Interviewer: The target is cell division protein ZapA from Clostridia: MSKNKIKVKVCGTEFNILSEDNEEYTQKIASVVDRKMKQTLETNPRVSISNIAILTALEFCDLSKKFADQTENMKNQLNEYLEKAQKAREEADDARKETEKLRSEIETLRQRLADKDSKKSHETSEPLSAPVRRSSRRGKRLITTESREEAAEDIMSFFGNSADDTAENSSDDNA

The starting minibinder is: MSEENFKASIEIEETDDGFDVILTPPEGLSEGQKIANLAFALAFAVGYKQLSSDEERQKLAQEFRDIGVDKALEILKNQ

Designer: Every structure and binding outcome here is a computer prediction, not a measurement.

Interviewer: How do you rate I22L as a change to the binder?

Designer: Harmful, by prediction, so the starting design remains the reference. Either side chain on the binder's second strand lies against target K3 and L18, but neighbouring binder L23 and T24 lose their hydrogen bonds to target K3. Isoleucine's branching near the backbone may hold this strand in better shape.

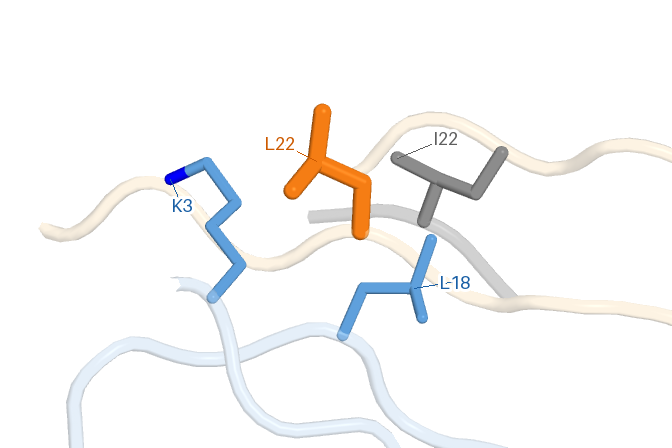
I22L beside target K3 and L18, with the old side chain gray, the new one orange and target residues blue. Each close-up shows one of several predicted models, with close polar atoms joined by dashes; the text goes by what most predictions agree on, which may be fewer bonds.

Interviewer: How's binding affected by D20S?

Designer: Hardly at all in the model, and D20 stays. Serine on that strand keeps the hydrogen bond to target N16 but gives up the salt bridge with K5 and the contact with L18, suggesting that those two add little.

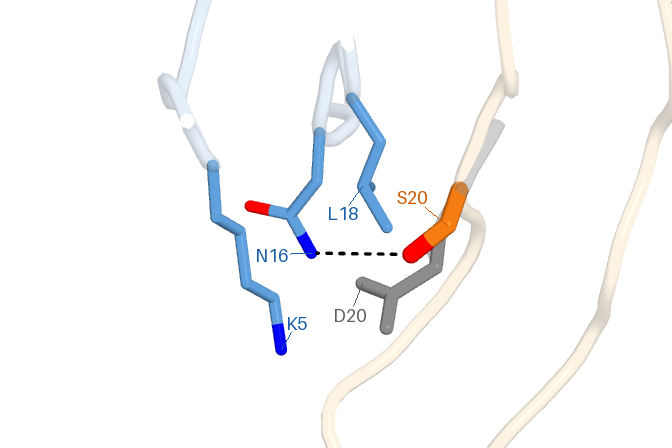
D20S with target K5, N16 and L18.

Interviewer: Does A43I hurt binding?

Designer: No, it is predicted to help, and this variant becomes the reference. Alanine on the binder's second helix only grazes target M37 and A53. Isoleucine settles against both and reaches V33, T56 and F60, apparently filling a largely hydrophobic hollow.

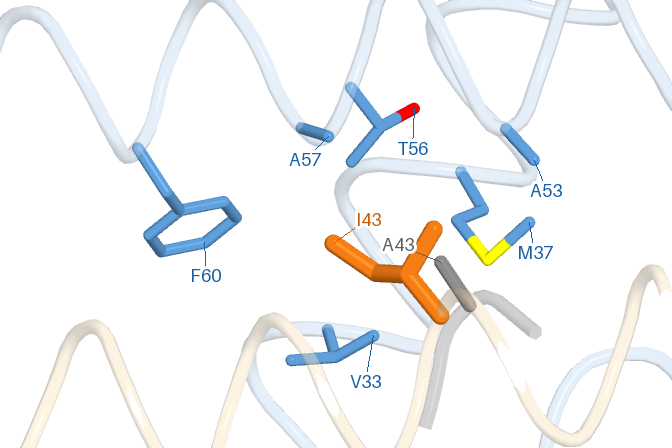
A43I with target V33, M37, A53, T56, A57 and F60.

Interviewer: Were the binder to carry I75F, how would it fare?

Designer: It is expected to match the reference, so I75 stays. On the fourth helix, isoleucine skims target K65 and A68, while phenylalanine skims S64. The ring seems to find nowhere to bury itself.

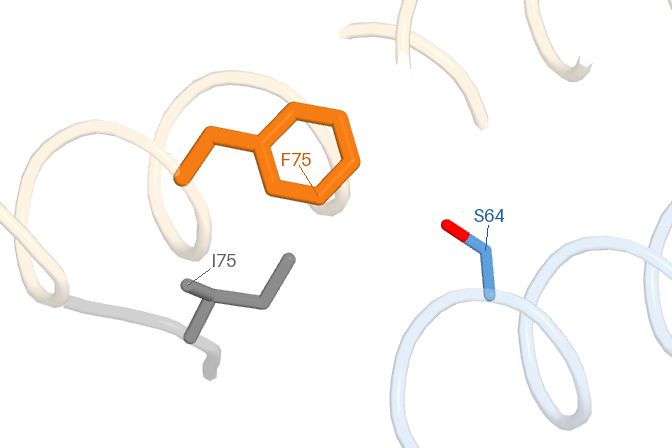
I75F near target S64, with the old binder laid onto the new pose.

Interviewer: Is the I35A/Q50M/F64K variant worse at binding than the reference?

Designer: Yes, it is predicted to be far worse and is dropped. In the reference, binder I35 rests on target Y25, binder Q50 hydrogen-bonds to target C11 and T13, and binder F64 covers target A53, I54 and A57. The variant cannot be placed reliably. A charge facing that nonpolar patch could be costly, but the changes cannot be judged separately.

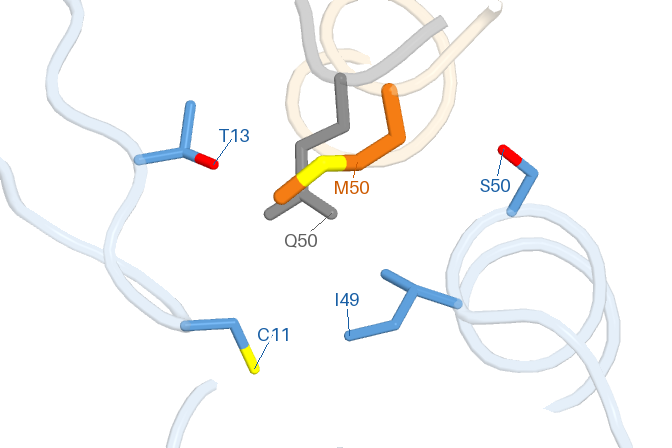
Q50M with target C11, T13, I49 and S50.

Interviewer: How do you rate Q50S/K71Y/Q79H?

Designer: Beneficial, according to the model, and all three carry forward. Serine on the second helix keeps glutamine's contact with target I49 but loses its hydrogen bonds. Binder positions 71, on the fourth helix, and 79, at the tail, make no consistent contact before or after. The contacts don't explain the gain.

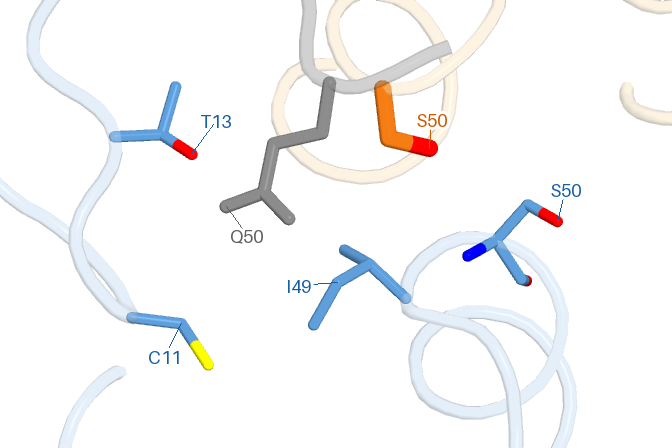
Q50S with target C11, T13, I49 and S50.

Interviewer: What does E3L do to binding?

Designer: Very little, as computed, so it is left out. Glutamate in this early loop has no lasting partner, while leucine reaches target C61 and S64. An added contact need not improve a design.

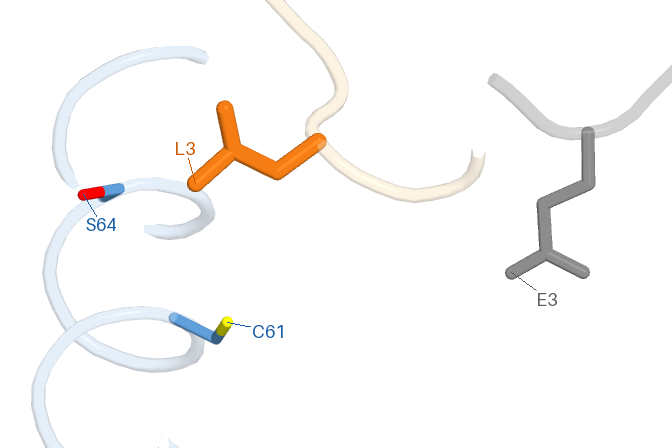
E3L near target C61 and S64, with the old binder laid onto the new pose.

Interviewer: Does I35L hurt binding?

Designer: No, predicted binding is essentially unchanged, and I35 stays. This second-helix side chain shifts from target Y25 to I29, plausibly an even trade of hydrophobic contacts.

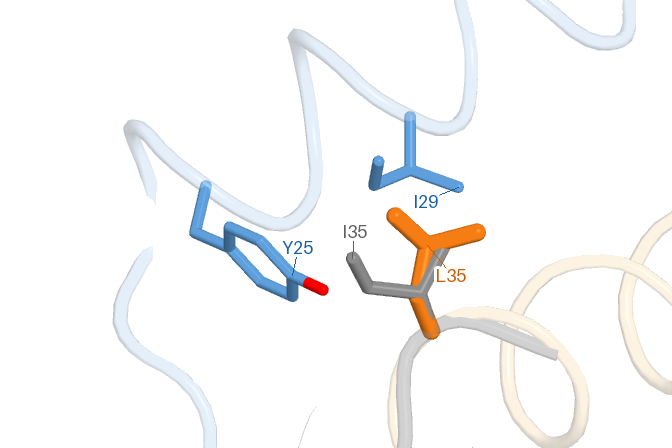
I35L with target Y25 and I29.

Interviewer: How would a binder carrying F19K/D20V/F40P fare?

Designer: Far worse than the reference, the model says, so it is discarded. Lysine loses binder F19's contact with target F15 and its backbone pairing with target N16. Valine meets target F15 but gives up aspartate's bonds to K5 and N16. Binder F40 touches target A57, F60 and C61, whereas proline keeps only F60. Both weakened strand pairing and a proline-strained second helix could contribute.

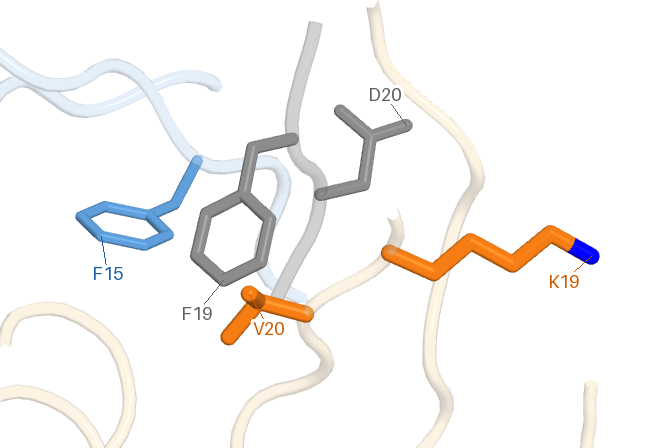
F19K/D20V near target F15, with the old binder laid onto the new pose.

Interviewer: Does K7L/L23T/A36Y bind worse than the reference?

Designer: No, it is predicted to bind better and becomes the reference. Binder position 7, on the first helix, has no stable contact either way. Threonine 23 preserves leucine's strand contacts, including backbone bonds to target K3 and L18. On the second helix, tyrosine reaches target F60 and C61 where alanine has no steady partner, although binder F40 loses both. The tyrosine is a plausible contributor, but this variant doesn't isolate it.

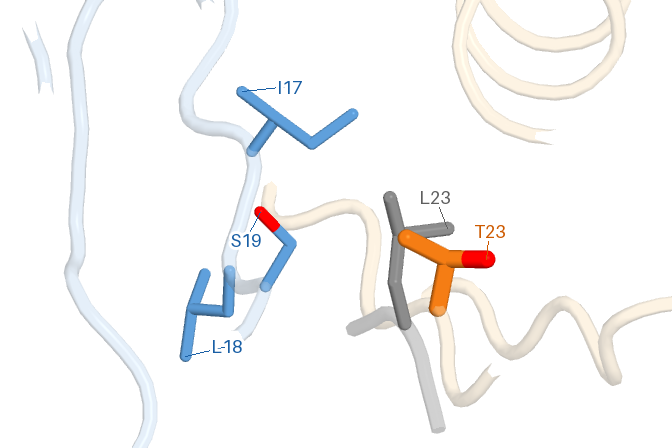
L23T with target I17, L18 and S19.

Interviewer: What is your rating of I43K/L51M/L60K?

Designer: Very harmful, by prediction, and it is not kept. In the reference, binder I43 fills the hollow around target M37, binder loop residue L51 touches target S50, and binder L60 meets target I54. No dependable arrangement emerges for the variant. Burying lysines on nonpolar surfaces is a likely cause, though no single change can be blamed.

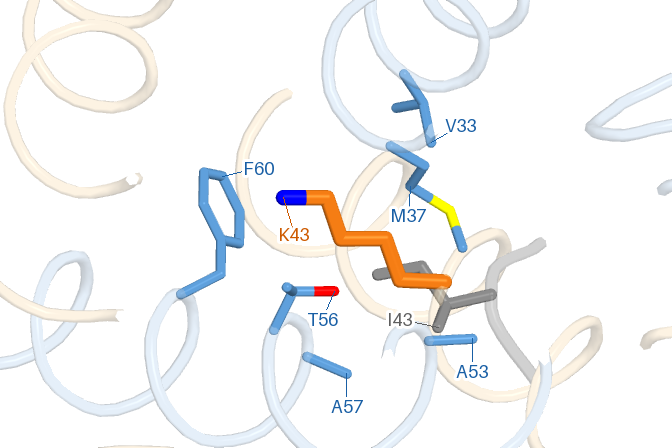
I43K with target V33, M37, A53, T56, A57 and F60.

Interviewer: How's binding affected by F19L?

Designer: It isn't, really, in the prediction, and F19 stays. Leucine also lies against target F15 and keeps the backbone pairing with N16, so an aromatic ring seems optional here.

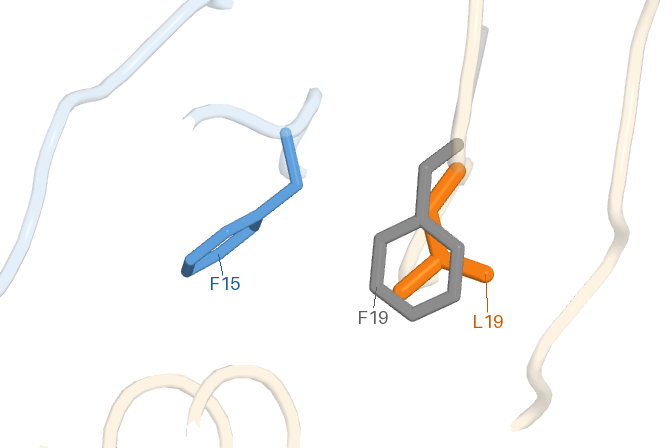
F19L with target F15.

Interviewer: Does L60F harm binding?

Designer: No, computed binding is about the same, so L60 stays. From the third helix, phenylalanine adds target S50 and A53 to leucine's contact with I54, and binder Y71 gains a hydrogen bond to target S64. The site appears to tolerate extra bulk without rewarding it.

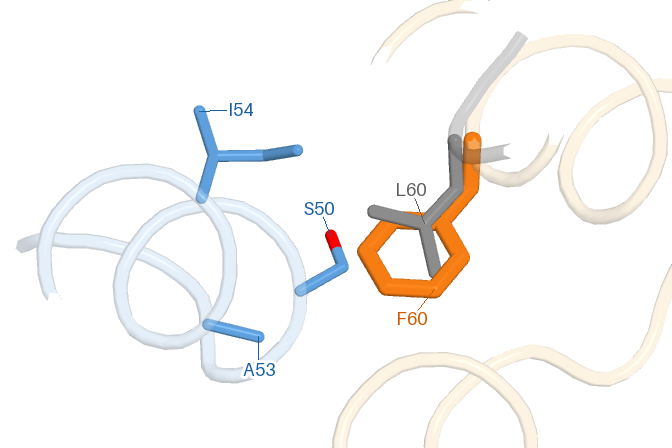
L60F with target S50, A53 and I54.

Interviewer: With Y36P, how would the binder compare?

Designer: It is expected to be worse than the reference, which keeps Y36. Tyrosine sits against target F60 and C61, while proline merely brushes Y25 and S64. Binder I35 and L42 also lose target I29, despite gains elsewhere. The cost may come from losing the ring, distorting the helix, or both.

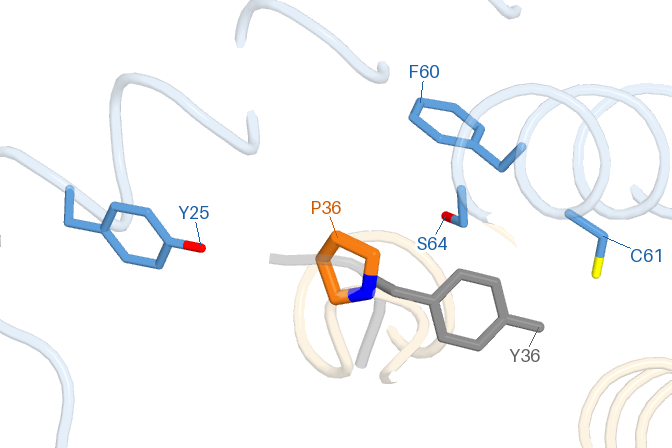
Y36P with target Y25, F60, C61 and S64.

Interviewer: Is the A41I variant worse at binding than the reference?

Designer: No, it is modelled as better and becomes the reference. Both side chains on the second helix only graze target I17, so direct contact doesn't explain it. Binder Y36 trades target C61 for L63, binder L38 gains target T26, and binder F40 regains target F60, while binder I35 loses target I29. The helix may be seated a little differently.

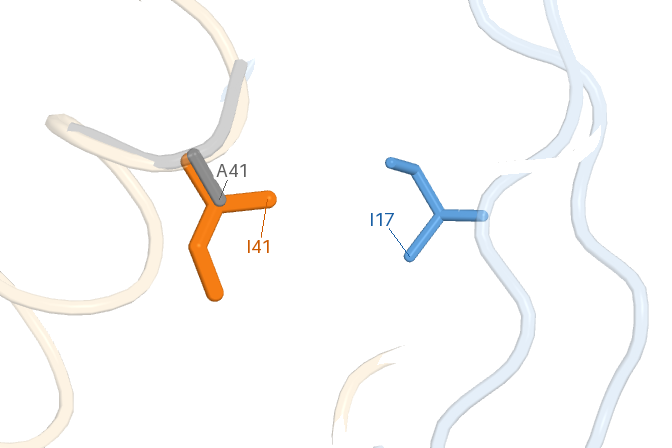
A41I with target I17.

Interviewer: How do you rate F19Y/A39F/G47Y?

Designer: Very harmful, the model predicts, so the reference stands. Before these changes, binder F19 lies on target F15. On the second helix, binder A39 meets target F60, and binder G47 skims target S50 and A53. The variant has no trustworthy placement. Large rings at those two small positions may crowd the interface, but none of the changes is isolated.

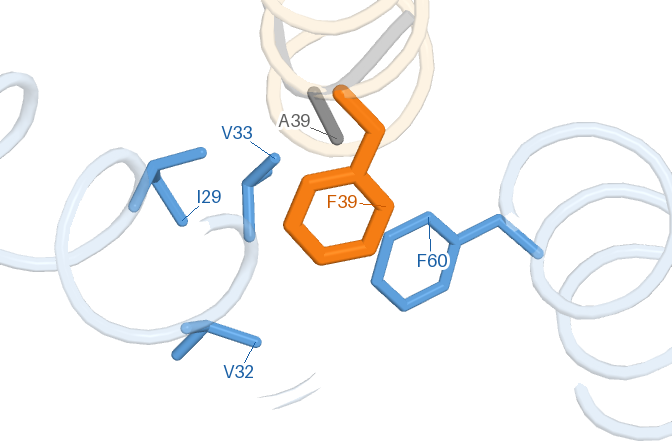
A39F with target I29, V32, V33 and F60.

Interviewer: Which design comes out best overall?

Designer: The one carrying K7L/L23T/A36Y/A41I/A43I/Q50S/K71Y/Q79H, with a confidently modelled interface and far better predicted binding than the start: MSEENFLASIEIEETDDGFDVITTPPEGLSEGQKIYNLAFILIFAVGYKSLSSDEERQKLAQEFRDIGVDYALEILKNH

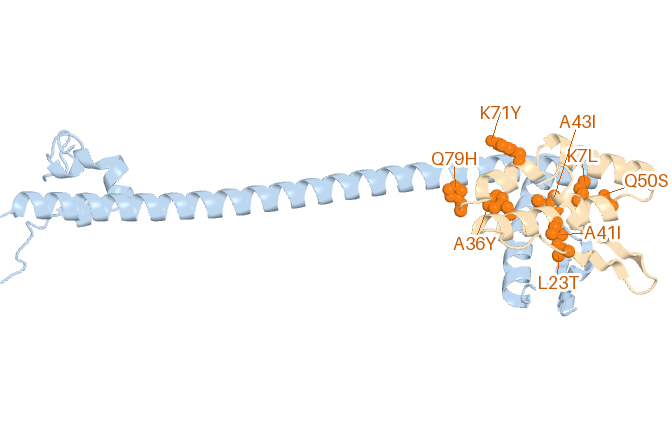
The whole final complex, with the target pale blue, the binder pale orange and side chains that differ from the start as orange spheres.

Interviewer: What does this target want from a binder?

Designer: The predictions favor a strand at binder positions 19 to 23 that pairs with the backbone of target N16 and L18. Phenylalanine or leucine suits position 19, isoleucine is preferred over leucine at 22, and the salt bridge at 20 looks dispensable.

They also favor a hydrophobic helix face beside it. Binder I43, in the hollow around target V33, M37 and F60, is the best-explained single gain. Binder L42 and V46 cover target F15, while binder Y36 and F40 meet target F60. Isoleucine at 41 seems to help indirectly. Farther along, binder F64 covers target A53, I54 and A57, and in the final model binder I75, L76 and H79 extend along the target's helix.

The predictions argue against proline in the second helix. Less certainly, since these changes come in groups, they disfavor lysine at binder positions 19, 43, 60 and 64, and large rings at 39 and 47. Simply adding hydrophobic surface at 3, 60 or 75 brings no predicted gain.